# Swaps in a minibinder against an HTH cro/C1-type protein

The target is an HTH (helix-turn-helix) cro/C1-type domain-containing protein from an Alphaproteobacteria bacterium, or possibly one domain of it. Its site is a largely helical surface where hydrophobic side chains lie among charged ones.

Target sequence: MTDEDLAAQVASNSDAALLPVEIDVKAIRATSNLSQVKFARMFGIKPATLRNWEQGRTTPEGPARALLTIIKNDPEAAFKALQITTRS

Starting binder, 91 residues: SPFIPFDFENVDTAEDVERLLAEMERNPDRISDRQAAELLLAMFRYRARSLEEGLSEEEEDEYIRLFERALEIVARFDIAAVLAALRRLIA

Predicted complex (target, then binder):
Amino acid sequence: MTDEDLAAQVASNSDAALLPVEIDVKAIRATSNLSQVKFARMFGIKPATLRNWEQGRTTPEGPARALLTIIKNDPEAAFKALQITTRS
Amino acid sequence: SPFIPFDFENVDTAEDVERLLAEMERNPDRISDRQAAELLLAMFRYRARSLEEGLSEEEEDEYIRLFERALEIVARFDIAAVLAALRRLIA
Repeated sequence: MTDEDLAAQVASNSDAALLPVEIDVKAIRATSNLSQVKFARMFGIKPATLRNWEQGRTTPEGPARALLTIIKNDPEAAFKALQITTRS
Repeated sequence: SPFIPFDFENVDTAEDVERLLAEMERNPDRISDRQAAELLLAMFRYRARSLEEGLSEEEEDEYIRLFERALEIVARFDIAAVLAALRRLIA
């Protein structure tokens, strides 16, 4: 059982009241200690898009969902990878 | 002569990213979960470096397009496997 399996179930069940797992983008970003603007720039997301995701107006799909799932599942590994290039 | 291995270490410019992505897209069956993790790490290194240089809007749009292509490759793989590989690469 993987996050991809859960994501496929969510995609086939579009009724928000029945979704088993919702991506909480704000919580994921919070683990990074990055502002909305910095997080968006780091991961190639338009700031308006990130804001809409965090407000629940839209939901991440496709590659963006995969990236956010990676960060959600192991924020320490994801951010350590970033710190390799930003540590000095 | 055999194919050229994917070069994850010399990825400094948008042209380097484009060359790497094109090679991986042309050879999808040769990509392992380790190489998906190496691609992700290479994209992070490229982004951190490019942000230090101060990019134009055109350059930002190019980065977004390239990163989306990279993530399409990574999305083909089991995320747990990619994370395990990423942990080993940064240990």

All structures and outcomes here are predictions, with no affinity measurements behind them. Each mutant is made from, and compared with, the incumbent, the best design so far. Residues belong to the binder unless marked as the target's.

## Aspartate 16 to glutamate, glutamate 52 to arginine, isoleucine 79 to valine

Ile79, in helix 4, rests on target Thr69 and Ile70, while Asp16 and Glu52 make no lasting contact. The mutant is more likely to bind, by the model, and becomes the incumbent. Val79 keeps both partners, and Arg52 grazes the target's tail, which Phe44 and Ala48 now also meet. No swap can be credited individually.

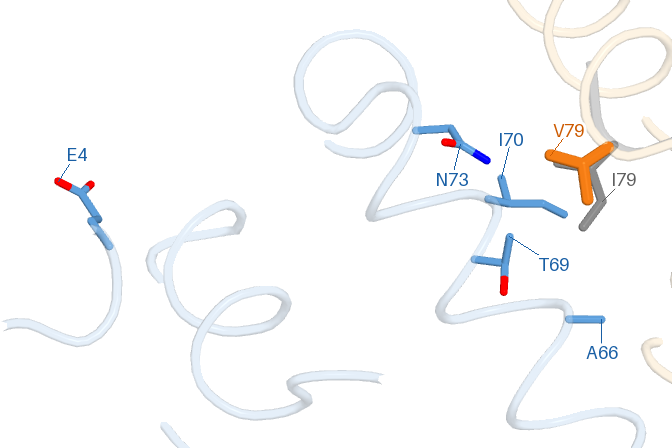
Isoleucine 79 (gray) to valine (orange), with target residues including Thr69 and Ile70 in blue. Here and below, any dashes link polar atoms that lie close in one sampled model; the text goes by what most predictions agree on, which may be fewer bonds.

## Glutamate 60 to lysine, glutamate 72 to proline, arginine 87 to glutamate

Glu60 and Arg87 form salt bridges with target Arg41 and Asp74, respectively, and Glu72 touches target Pro63. The model finds binding far less likely and offers no reliable pose. The charge reversals may turn attraction into repulsion, and proline may distort helix 3.

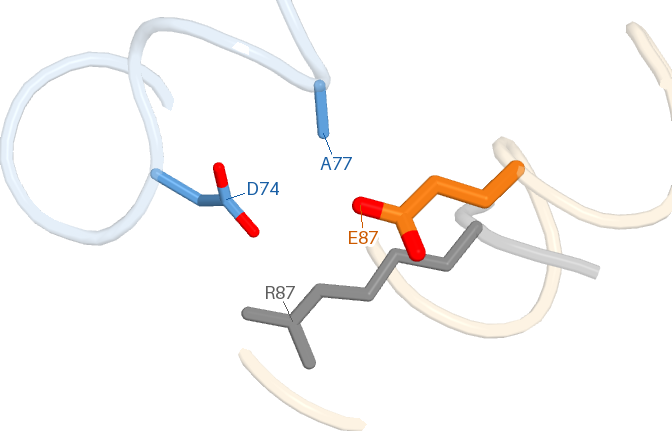
Arginine 87 to glutamate, overlaid on the earlier pose beside target Asp74 and Ala77.

## Arginine 47 to phenylalanine, arginine 52 to serine, isoleucine 90 to tyrosine

In helix 2, Arg47 hydrogen-bonds to the backbone of target Arg41, and Arg52 skims the target's tail. Ile90, in helix 4, covers target Ala77, Lys80, Ala81 and Ile84. Predicted binding becomes much less likely, with no dependable placement. Phenylalanine cannot donate that hydrogen bond, and tyrosine may crowd the alanines.

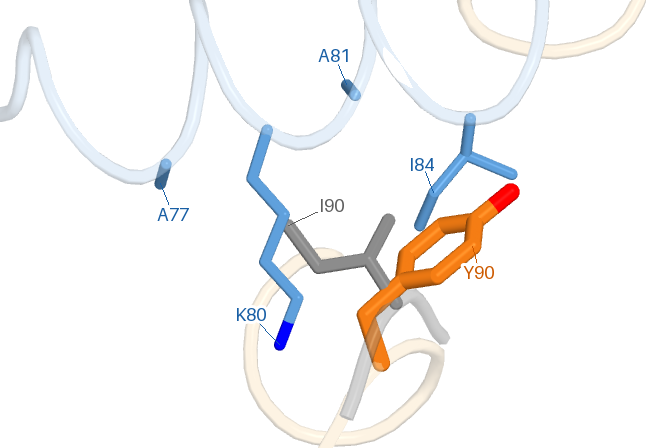
Isoleucine 90 to tyrosine, overlaid on the earlier pose near target Ala77, Lys80, Ala81 and Ile84.

## Arginine 47 to aspartate, arginine 87 to histidine

Arg47 bonds to the backbone of target Arg41, while Arg87 pairs with target Asp74. By the model, this mutant is far less likely to bind. Its pose is uncertain, but aspartate could repel target Arg41, and mostly neutral histidine probably weakens the salt bridge.

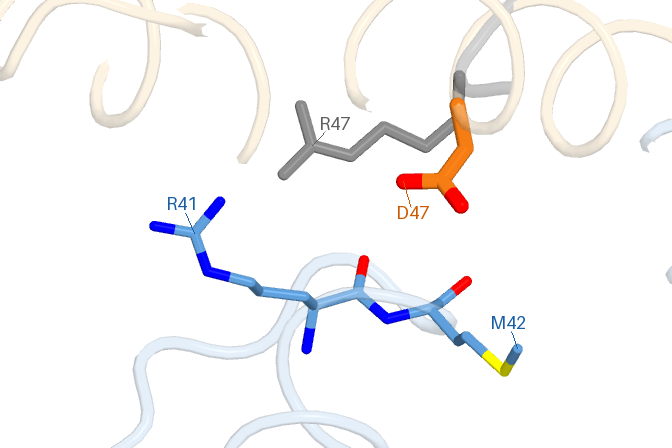
Arginine 47 to aspartate beside target Arg41 and Met42.

## Phenylalanine 67 to glutamine, isoleucine 90 to leucine

Phe67, in helix 3, lies against target Phe43 and Leu67. Ile90 sits by target Ala77 and Ala81, with a backbone hydrogen bond to target Lys80. The model makes this mutant far more likely to bind, and both swaps carry forward.

Gln67 hydrogen-bonds to the backbone of target Phe43 and Gly44, while Phe44 picks up target Leu67. Leu90 keeps the old contacts except target Ile84. Glutamine plausibly satisfies backbone groups that a phenyl ring cannot, although leucine may share the credit.

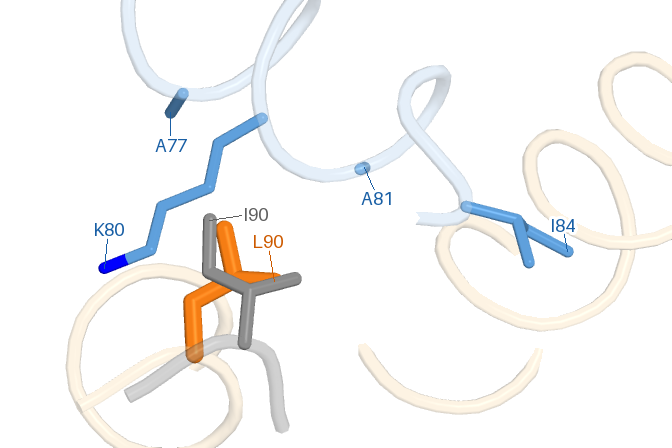
Isoleucine 90 to leucine among target Ala77, Lys80, Ala81 and Ile84.

## Leucine 51 to tryptophan, leucine 71 to phenylalanine, alanine 75 to arginine

Leu51, in helix 2, leans on target Arg41. In helix 3, Leu71 meets target Pro63 and Leu67, and Ala75 just reaches target Ala66. Binding is far less likely in the model, and no convincing pose emerges. Three larger side chains may overfill the interface.

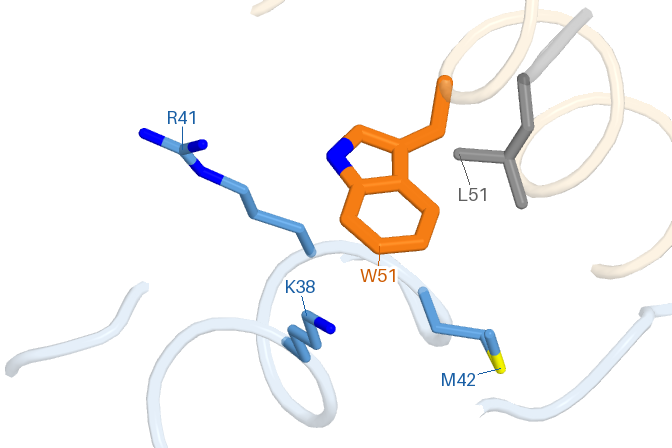
Leucine 51 to tryptophan near target Lys38, Arg41 and Met42.

## Alanine 48 to glycine, glutamate 68 to asparagine

Ala48, in helix 2, touches target Leu82, and Glu68, in helix 3, touches target Pro63. Predicted to be more likely to bind, this mutant takes over as incumbent.

Asn68 keeps its partner, while Gly48 hardly reaches target Leu82. Arg45 gains hydrogen bonds to the backbone of target Lys80 and Ala81, and Tyr63 leaves target Gly44. Removing a methyl group may let helix 2 settle differently, but neither swap is tested alone.

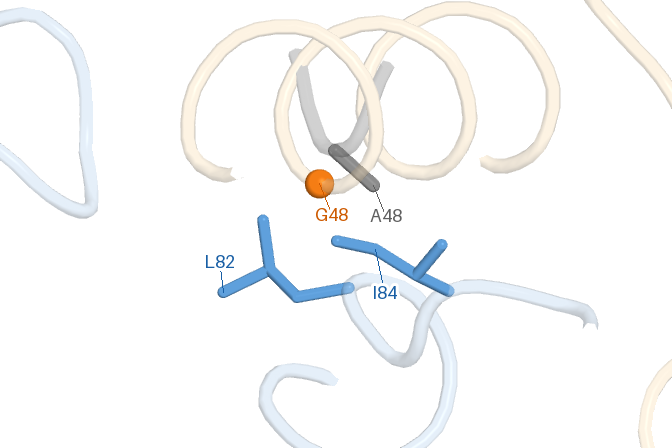
Alanine 48 to glycine beside target Leu82 and Ile84.

## Leucine 55 to phenylalanine, valine 79 to isoleucine

Loop residue Leu55 has no regular partner, while Val79 contacts target Thr69 and Asn73. The modelled chance of binding is about the same, so the incumbent stays. Phe55 remains unengaged, and Ile79 trades target Asn73 for Ile70. Arg45 loses its hydrogen bonds, perhaps offset by new packing from Tyr63 and Arg87.

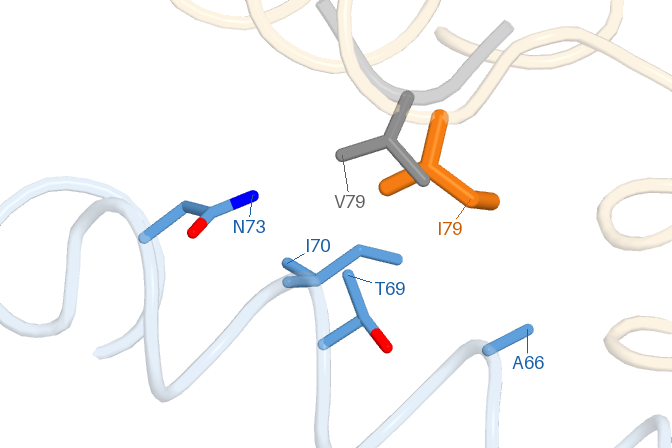
Valine 79 to isoleucine near target Thr69, Ile70 and Asn73.

## Phenylalanine 44 to isoleucine, aspartate 61 to tyrosine

Phe44, in helix 2, nestles among target Phe43, Leu67, Ala78, Ala81 and Leu82. Asp61, in helix 3, forms a salt bridge with target Lys46. The model judges the mutant much less likely to bind and cannot place it confidently. Isoleucine probably underfills the hydrophobic pocket, and tyrosine removes a complementary charge.

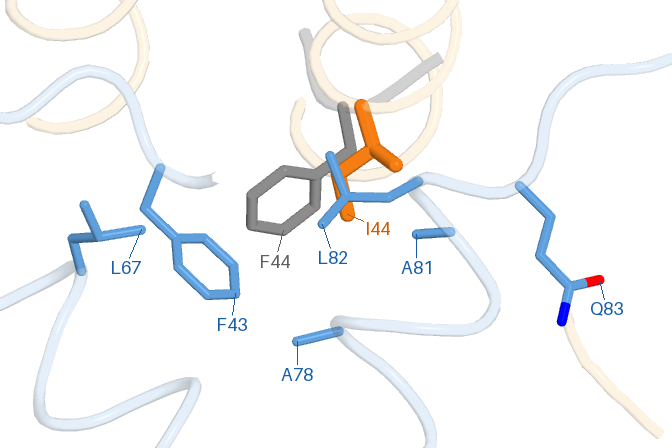
Phenylalanine 44 to isoleucine, overlaid on the earlier pose among target Phe43, Leu67, Ala81 and Leu82.

## Asparagine 10 to serine, aspartate 12 to lysine, valine 74 to isoleucine

Loop residue Asn10 brushes the target's tail, nearby Asp12 has no stable contact, and Val74, in helix 3, grazes target Ile70. Binding is predicted to be about as likely as before, and the incumbent stands. Ser10 loses its faint contact and Ile74 keeps its own, suggesting that these positions are peripheral.

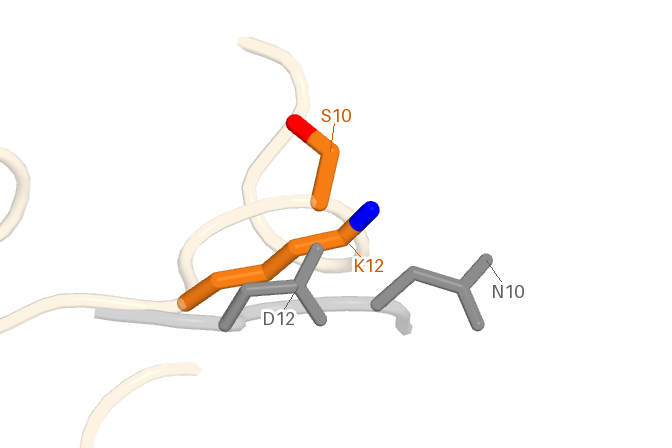
Asparagine 10 to serine and aspartate 12 to lysine, with the old binder overlaid on the new pose and no target residue close enough to draw.

## Glutamine 67 to glutamate, asparagine 68 to aspartate

Gln67 bonds to the backbone of target Phe43 and Gly44, and Asn68 rests on target Pro63. With both amides turned to acids, the mutant is far less likely to bind, by the model. No trustworthy pose results. Likely causes are the lost hydrogen-bond donor at position 67 and the cost of burying adjacent negative charges.

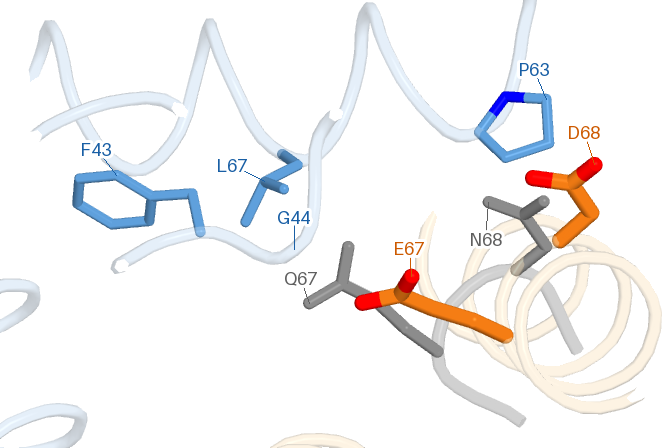
Glutamine 67 to glutamate and asparagine 68 to aspartate near target Phe43, Gly44, Pro63 and Leu67.

## Valine 79 to isoleucine, arginine 88 to lysine

In helix 4, Val79 meets target Thr69 and Asn73, while Arg88 lacks a consistent partner. The model sees essentially no change in the likelihood of binding, and neither swap is kept. Ile79 again reaches target Thr69 and Ile70, so either branched side chain seems acceptable.

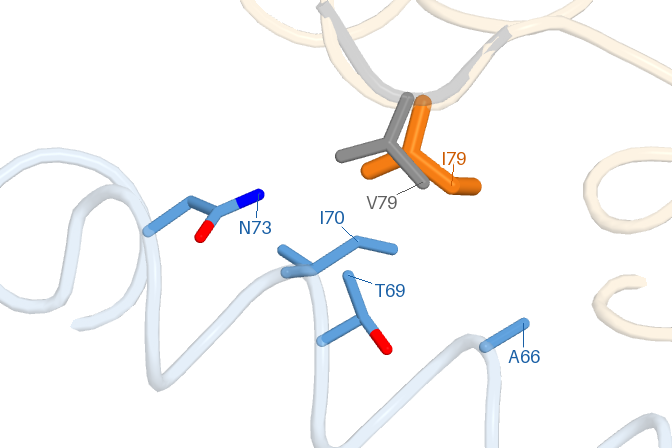
Valine 79 to isoleucine near target Thr69, Ile70 and Asn73, with the old binder overlaid on the new pose.

## Aspartate 12 to glutamine, phenylalanine 44 to isoleucine

Asp12 makes no lasting contact, whereas Phe44 fills the pocket around target Phe43 and Leu82. Computed binding is far less likely, and the pose is unresolved. Since position 12 tolerates lysine and Asp61 is intact this time, losing the aromatic ring is the probable cause.

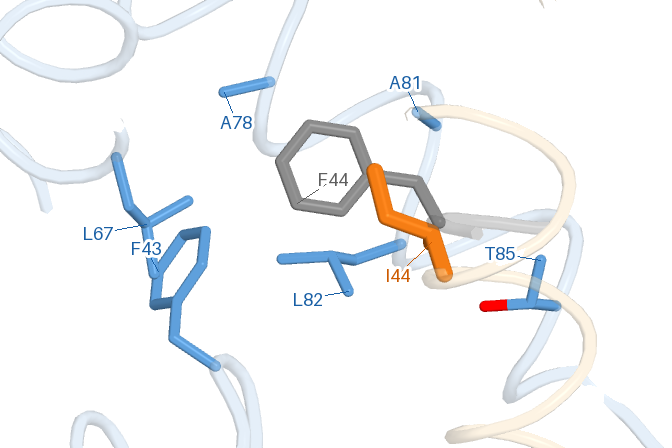
Phenylalanine 44 to isoleucine among target Phe43, Leu67, Ala78, Ala81 and Leu82.

## Arginine 47 to tryptophan, alanine 75 to isoleucine

Arg47 bonds to the backbone of target Arg41 and touches target Leu82, while Ala75 skims target Ala66. This mutant is less likely to bind, by the model. Trp47 hydrogen-bonds to the backbone of target Arg41 and Met42, Ile75 presses against target Ala66, and Glu60 pairs with target Arg41. Val79 loses target Asn73, but the contacts do not readily explain the decline.

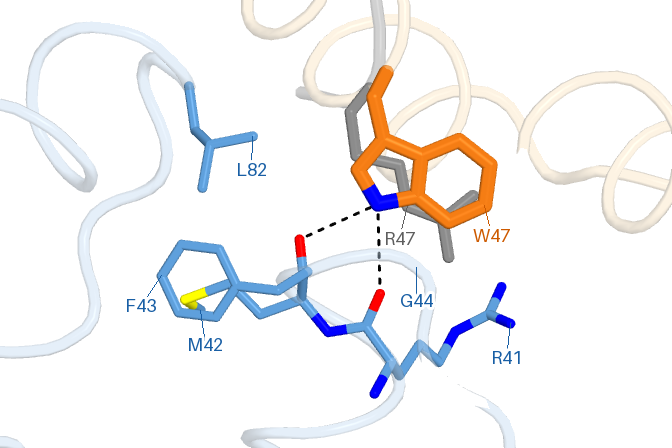
Arginine 47 to tryptophan near target Arg41, Met42, Gly44 and Leu82.

## Arginine 47 to glutamine, leucine 51 to serine, valine 74 to methionine

Arg47 and Leu51 both engage target Arg41, Leu51 also covers target Met42, and Val74 lightly touches target Ile70. The model rates binding much less likely, leaving the placement in doubt. Glutamine may fall short of the target backbone, and serine probably sacrifices hydrophobic packing.

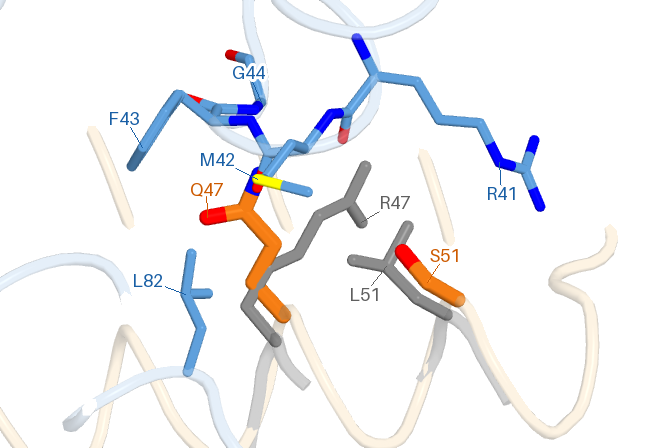
Arginine 47 to glutamine and leucine 51 to serine, overlaid on the earlier pose near target Arg41, Met42 and Leu82.

## Leucine 51 to glutamate, glutamate 53 to tyrosine

In helix 2, Leu51 lies across target Arg41 and Met42, while Glu53 has no regular partner. The mutant is predicted to be far less likely to bind. Glu51 forms a salt bridge with target Arg41 and Tyr53 stays unengaged, but Arg45 loses its hydrogen bonds. A charge pair here may be a poor substitute for nonpolar packing.

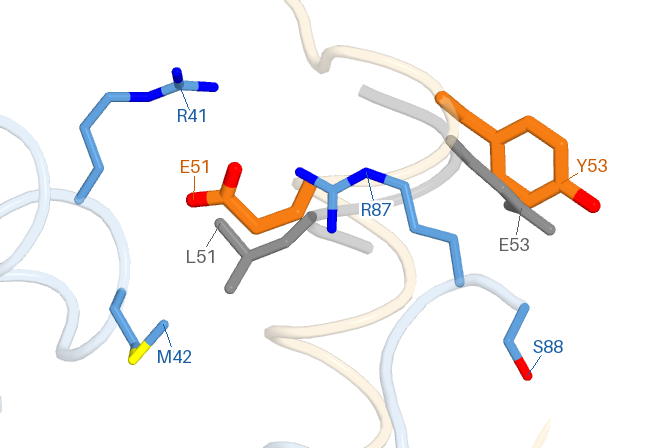
Leucine 51 to glutamate and glutamate 53 to tyrosine, with target Arg41, Met42, Arg87 and Ser88.

## Aspartate 12 to glycine, leucine 40 to glutamate

Asp12 sits outside the interface, and Leu40, in helix 2, rests against target Ile70. Binding becomes far less likely, by the model, with no reliable pose. Burying a charge against isoleucine is the likelier problem, though glycine could also loosen its loop.

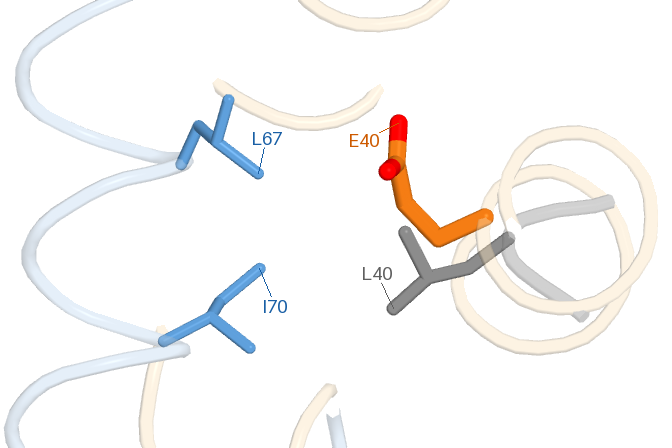
Leucine 40 to glutamate beside target Leu67 and Ile70.

## The final design and what the target wants

The best design is the incumbent that arises from alanine 48 to glycine and glutamate 68 to asparagine. It also carries Glu16, Arg52, Gln67, Val79 and Leu90. By the model, it has a confident interface and is far more likely to bind than the start.

Final sequence: SPFIPFDFENVDTAEEVERLLAEMERNPDRISDRQAAELLLAMFRYRGRSLREGLSEEEEDEYIRLQNRALEIVARFDVAAVLAALRRLLA

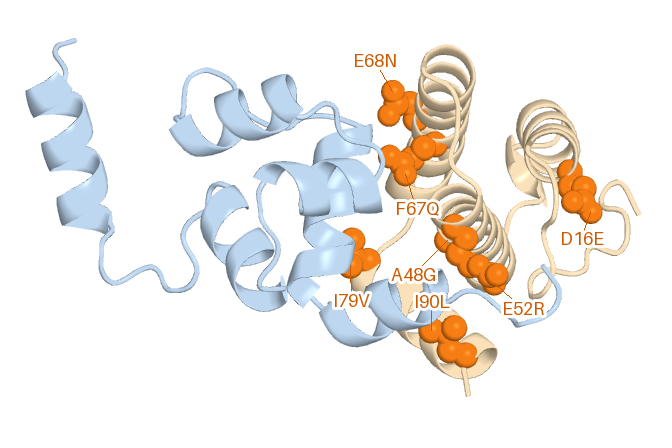
The final complex, with the target pale blue, the binder pale orange and side chains that differ from the start as orange spheres.

The predictions favor a hydrophobic center built on aromatic Phe44, with aliphatic side chains at binder positions 40, 51, 71, 79 and 90. They also favor hydrogen-bond donors facing the target's backbone: neutral Gln67, Arg45 and Arg47. Asp61 and Arg87 complement target Lys46 and Asp74, and small Gly48 is favored together with neutral Asn68. Position 79 appears to accept valine or isoleucine.

The clearest swap to avoid is phenylalanine 44 to isoleucine. Less certainly, because the swaps come in groups, the predictions disfavor acids at positions 40, 47, 51, 67 and 68, reversed salt-bridge charges, proline in helix 3, and combined extra bulk at 51, 71 and 75.